Mutating a minibinder against a protein adenylyltransferase

A leucine at the start of a helix, just past a short proline-bearing loop, is the landmark of this site on the target, a protein adenylyltransferase. The binder is a 68-residue miniprotein. All structures and binding effects here are inferred by computation, and none has been observed experimentally.

Target sequence: MEMNKNNFKFKKTEIGLIPEDWEVVKYIKVLKKLKPILEREFKVSKIGLFGSVVRNEQSQDSDIDIIVEFSEPIGLKFVELAEFLEKKLGRKVDLVSSKGISPYIKPYIEKEVIYI

Starting binder: MTFLEFLKLMLPILLKFMPDYKELIAEQIDDEVFLFGITRSGRKRQLGIFGDDEESRKEIRDFIERNQ

Structure prediction before any mutation:
């Protein structure tokens, strides 16, 4: 295996070189800080990032793919949760619950997901 | 009447308040009822997760009342 940083690419900016995957680290930090609120206000028992942002394939307009589990059904607060996350992350969110995902797709998500 | 049957009857009304979607789908998965929306590009989005209880029915009625 090549020991070089194949998954750590840098881009040149006015302030120097920065890792291209910097964005996902930011989202992880934000979600970790939000976790008590997510648990208390939205009954979230588990939350993870997946999709293009964790694969470092996101475009400027890509949604952030988020998978959640709940301790109990939350009704239409599901939409409120998605909007809350969009506001906190500064980007559109594609929110899915584990139970609502096709069983044919779920294993692929589980292979790449970063749980917070 | 089950909550799934109730929600299916409400879908046309709910759709009026959700203009990003061309279609709404209610589906029972295990002991929970899911509300999905189909975007105009054909993507399926989860919109809600409900139990079969009076609280869920009240929530749908309250949503419709607030948005009329």

The binder's third strand runs along the target's P73, I74 and G75, while its second helix covers that leucine, L76. Each mutant is made from, and compared with, the best design so far, called the baseline.

Mutant 1. G51A is predicted to be helpful. This binder loop residue only grazes the target's P73, whether glycine or alanine, so contacts do not explain the gain. The methyl group may instead restrain the loop just after the third strand. A51 enters the baseline.

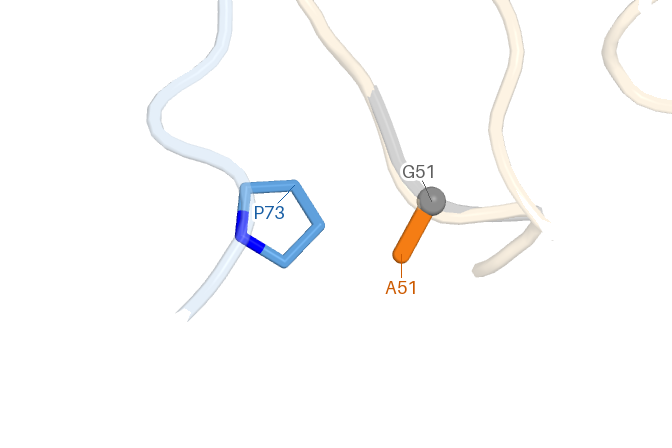
G51A beside the target's P73, with the old side chain gray, the new one orange and target residues blue. Dashes in these pictures mark polar contacts in a single prediction; the discussion ignores those that don't recur across predictions.

Mutant 2. F63Y is predicted to be neutral. Either ring, projecting from the binder's second helix, rests against the target's L76, and the added hydroxyl finds no new partner. The baseline keeps F63.

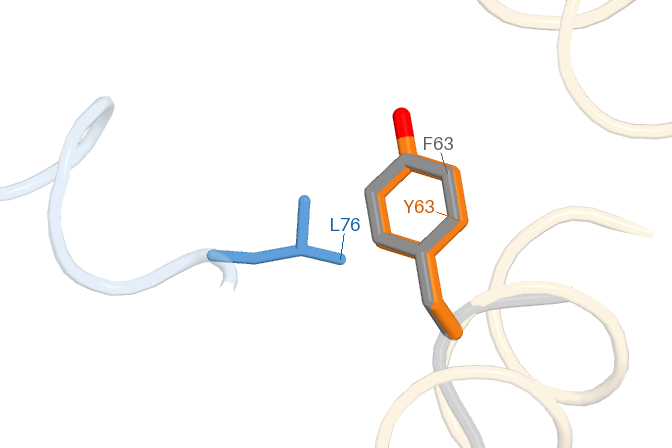
F63Y with the target's L76.

Mutant 3. E32K+G48F+F50Y is far inferior by the score, and the binder can no longer be placed reliably. In the baseline, its E32 forms a salt bridge with the target's K99, G48 skims G75 and F78, and F50 lies against G75 and L76. Charge reversal could repel K99, and a ring at 48 could crowd the strand, but the three effects cannot be separated. None is kept.

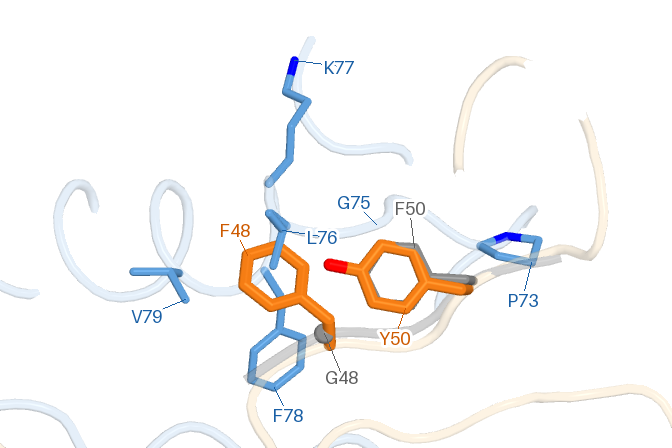
F50Y and G48F, laid onto the earlier design's pose, near the target's P73, G75, L76, F78 and V79.

Mutant 4. L35A+Q46N+G48P is predicted to be severely deleterious, with no trustworthy bound arrangement. Binder L35 has only marginal contact with the target's L76, but Q46 hydrogen-bonds to S97 and G100 and packs against F78 and V96. Asparagine may fall short of these partners, while proline at 48 removes a backbone NH and suits strands poorly. The cause is unresolved, and the set is dropped.

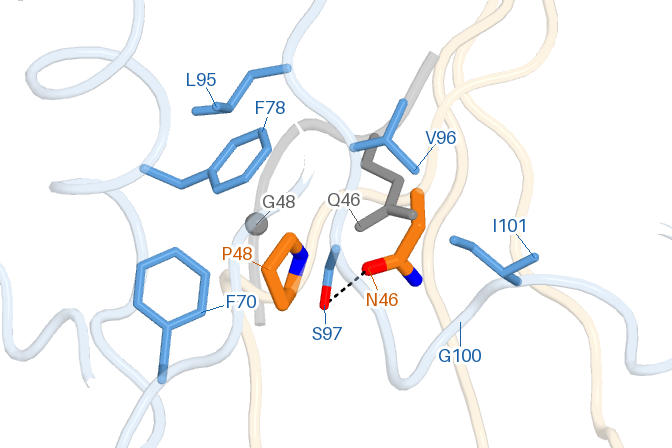
Q46N and G48P near the target's F78, V96, S97 and G100.

Mutant 5. I25L, in the binder's first strand, leaves the prediction essentially unchanged. Neither isomer makes lasting contact with the target. A salt bridge appears between binder R43 and target D63 without evident benefit, and I25 stays.

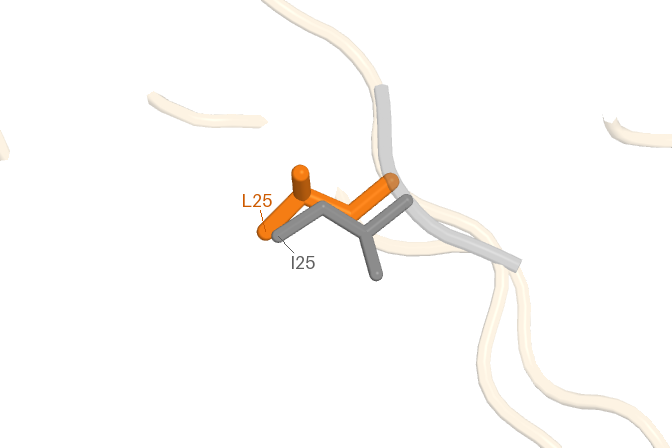
I25L, with no target residue close enough to draw.

Mutant 6. Q46Y+I49M+E59D is predicted to be harmful. Binder Y46 preserves the glutamine's packing and its bond to the G100 backbone, but loses the hydrogen bonds to the target's S97. M49 keeps the backbone pairing with I74 and G75 while trading F78 for P73. The shorter D59 still bonds to the L76 backbone but no longer packs against G75 or L76. Any of these losses could outweigh the new packing of binder E32 on K99, and the baseline stands.

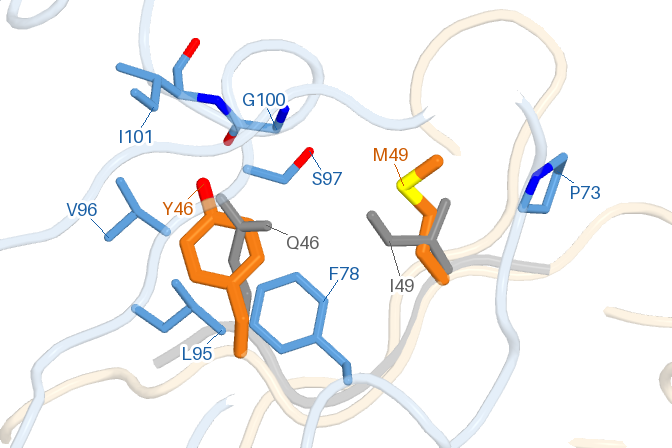
Q46Y and I49M among the target's P73, F78, V96, S97 and G100.

Mutant 7. By the score, R43N+R45H+L47D is much inferior. In the binder's third strand, R45 bridges the target's D63 and D94, whereas the shorter, mostly uncharged histidine merely brushes D94. N43 gives up the arginine's faint contact with D63, and D47 sets a carboxylate against hydrophobic V79. Poorer charge complementarity is a plausible cause, though no single mutation can be blamed. All three are discarded.

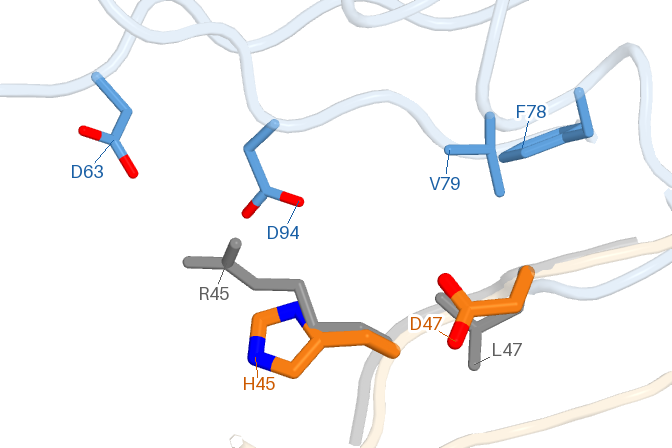
L47D and R45H with the target's D63, F78, V79 and D94.

Mutant 8. F50L is predicted to be very harmful. The binder's phenylalanine covers both G75 and L76 of the target, while leucine reaches only G75. Hydrophobicity alone is evidently insufficient, and the broad ring seems necessary to span the two. F50 is retained.

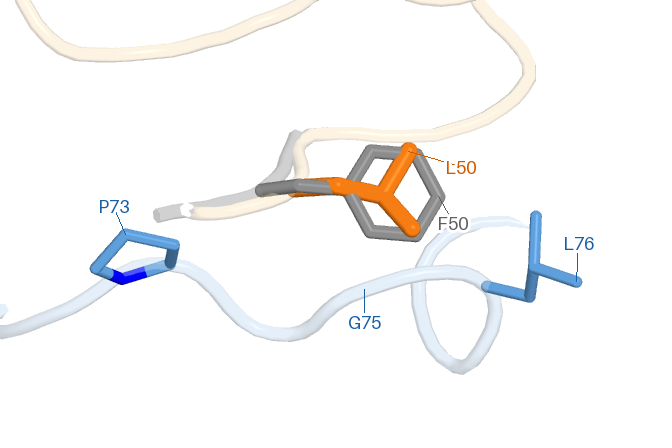
F50L against the target's P73, G75 and L76.

Mutant 9. A51L is inferior by the score. Leucine turns a glancing contact with the target's P73 into real packing, but binder I49 loses its backbone hydrogen bond to I74. The extra bulk probably levers the neighboring strand away. Alanine, which outperforms both glycine and leucine here, remains.

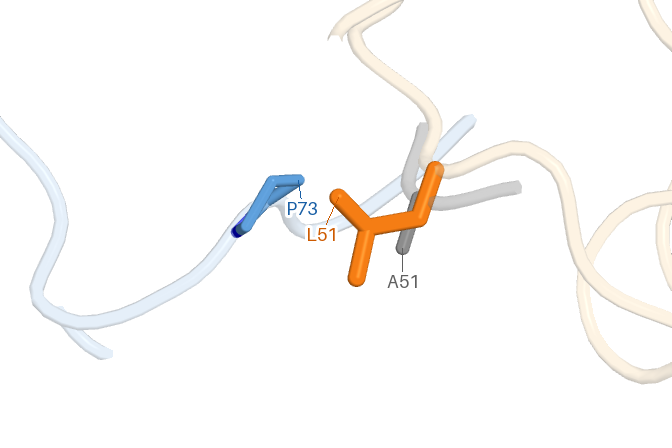
A51L next to the target's P73.

Mutant 10. T2N is predicted to be harmless. It exchanges one small polar side chain for another at the binder's N-terminus, where neither engages the target. It is not carried forward.

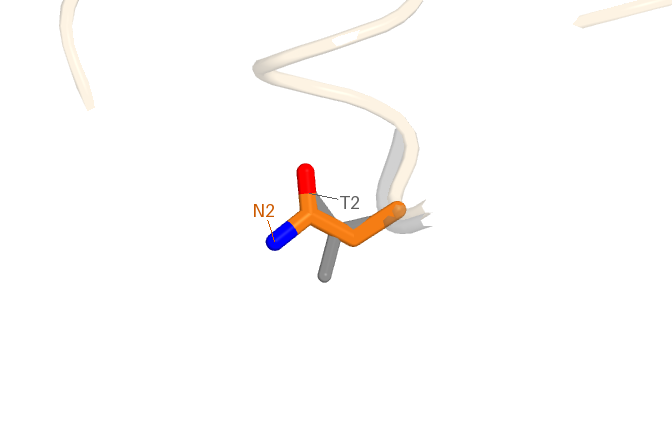
T2N, with no target residue within drawing range.

Mutant 11. For D53T, the predicted effect is neutral. This binder loop position has no persistent target contact before or after, so its negative charge appears to matter little. The baseline keeps D53.

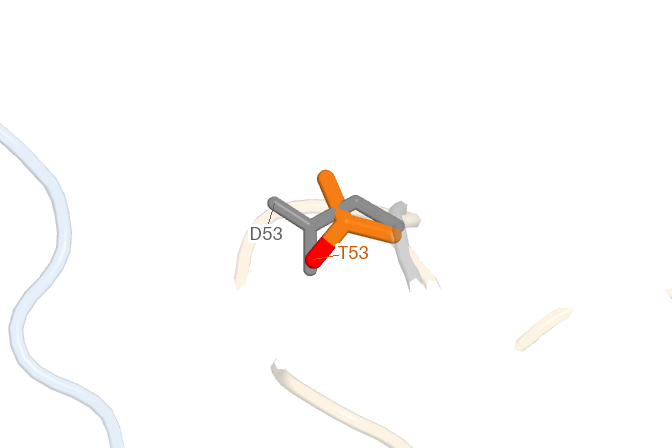
D53T, shown without target residues because none is near enough.

Mutant 12. F36Y scores level with the baseline. In the binder's second strand, phenylalanine just reaches the target's G100, and tyrosine adds a hydrogen bond to that residue's backbone. The bond may only repay the cost of taking the hydroxyl out of water. F36 stays.

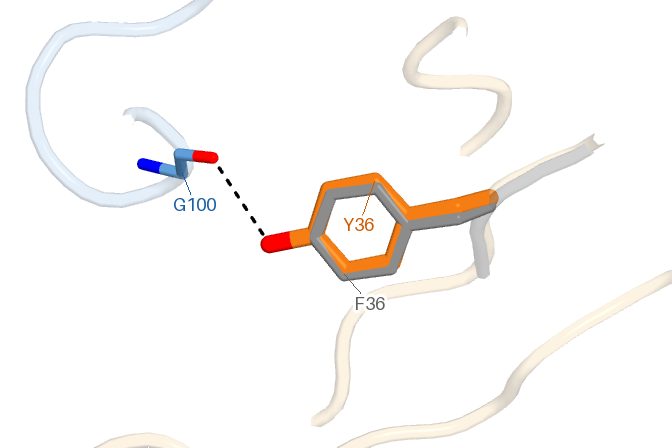
F36Y with the target's G100.

Mutant 13. I49L is predicted to be deleterious. Leucine maintains the backbone bonds to the target's I74 and G75 and the packing on F70, but exchanges F78 for P73. Elsewhere, binder Q46 loses its packing against S97, and R43 gains a salt bridge to D63. The altered branching may shift the strand unfavorably without offering a new hydrogen-bonding group in return. The mutation is dropped.

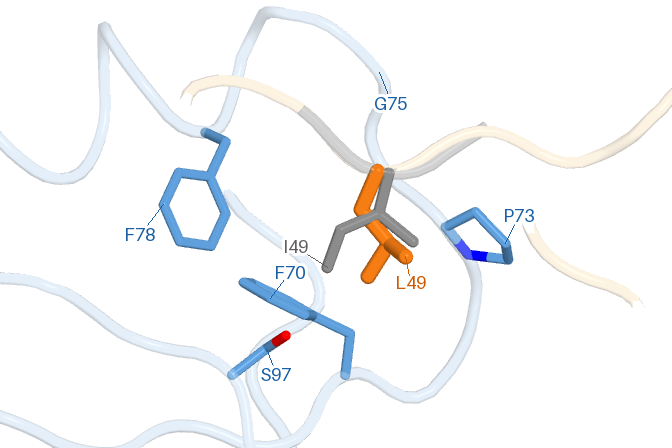
I49L among the target's F70, P73, G75, F78 and S97.

Mutant 14. M18F+K58Q+F63Y is superior by the score. F18, in a binder loop, lightly touches the target's L76 and V79, where methionine had no regular contact. Position 58 stays clear of the target, Y63 rests on L76 as phenylalanine did, and binder E59 loses its packing on L76. Since F63Y alone is neutral, the gain probably involves one of the other mutations or the combination, but the contacts do not settle it. All three join the baseline.

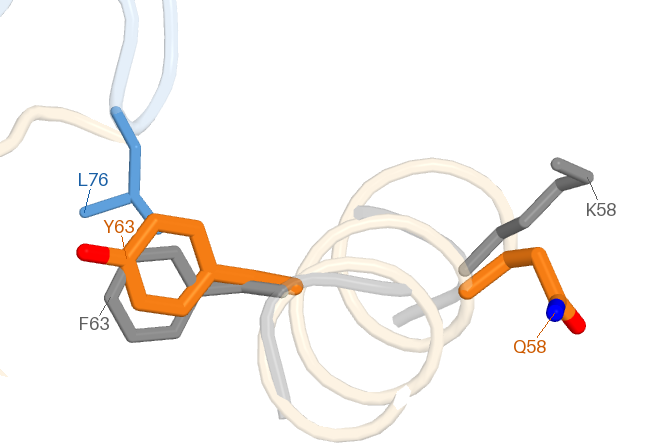
F63Y and K58Q, with the target's L76.

Mutant 15. L47N is predicted to be harmless. Asparagine lies against the target's V79 just as leucine does, so this binder position accepts an uncharged polar group of similar size. Binder I60 picks up contact with L76, while R45 stops packing against D94. With no net gain, L47 remains.

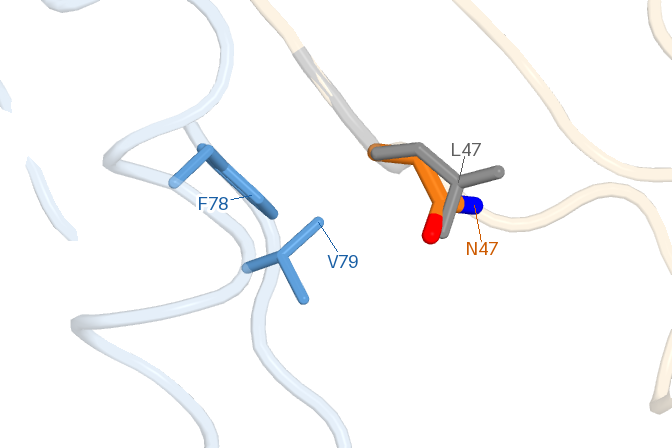
L47N beside the target's F78 and V79.

Mutant 16. I49N is predicted to be beneficial. Binder N49 keeps the packing on the target's F70 and the backbone pairing with G75. It trades F78 for P73, as leucine does, so that exchange alone cannot explain either outcome. What differs is the link to the I74 backbone, now apparently made by the side-chain amide in place of the binder's main chain. A short polar group probably suits this exposed stretch of target backbone. N49 enters the baseline.

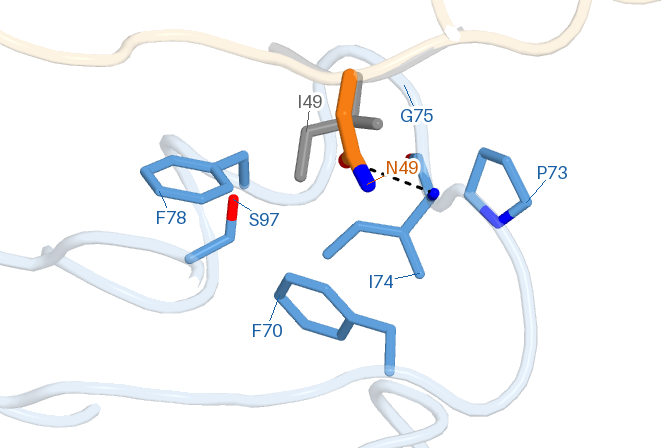
I49N with the target's F70, P73, I74, G75, F78 and S97.

Mutant 17. L35V is predicted to be harmful. Valine, in the binder's second strand, loses the leucine's slight contact with the target's L76, and N49 loses its hydrogen bond to I74. This suggests that L35 helps position the adjacent binding strand, and it is retained.

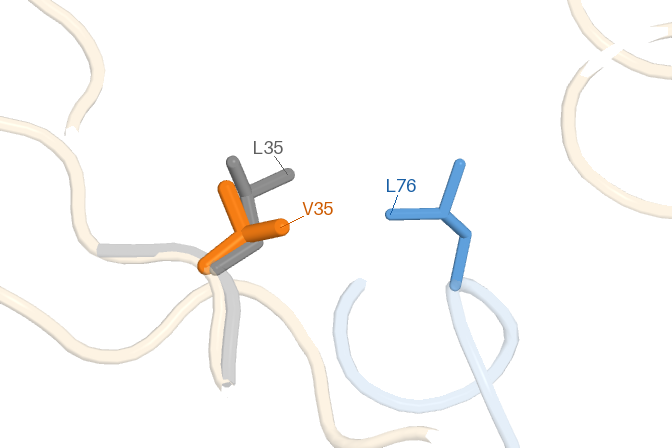
L35V near the target's L76.

The best design overall is mutant 16, which carries M18F+I49N+G51A+K58Q+F63Y. It is far superior to the starting binder by the score, and its interface is predicted with confidence.

Final binder: MTFLEFLKLMLPILLKFFPDYKELIAEQIDDEVFLFGITRSGRKRQLGNFADDEESRQEIRDYIERNQ

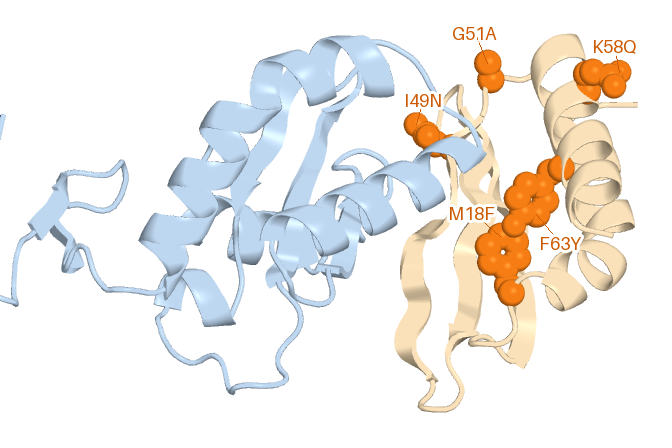
The final complex, with the target pale blue, the binder pale orange and side chains that differ from the start as orange spheres.

For this target, the predictions favor a binder strand that hydrogen-bonds to the backbone of I74 and G75, with asparagine at binder position 49 preferred to isoleucine or leucine. The target's L76 calls for aromatic cover, from phenylalanine at 50 and either phenylalanine or tyrosine at 63. Behind the strand, leucine suits 35, and just beyond it, alanine suits 51. Position 47 can meet V79 with leucine or asparagine.

The favored design also keeps binder Q46 bonded to the target's S97 and G100, R45 paired with D63 and D94, E32 paired with K99, F34 against K99 and G100, and E59 reaching the L76 backbone. These preferences are less certain, because F34 is never varied and the others change only in groups.

The predictions argue against losing the ring at binder position 50, adding bulk at 51 or shortening 35. More tentatively, they warn against replacing G48 with a large or rigid residue, or removing the charges that complement the target's.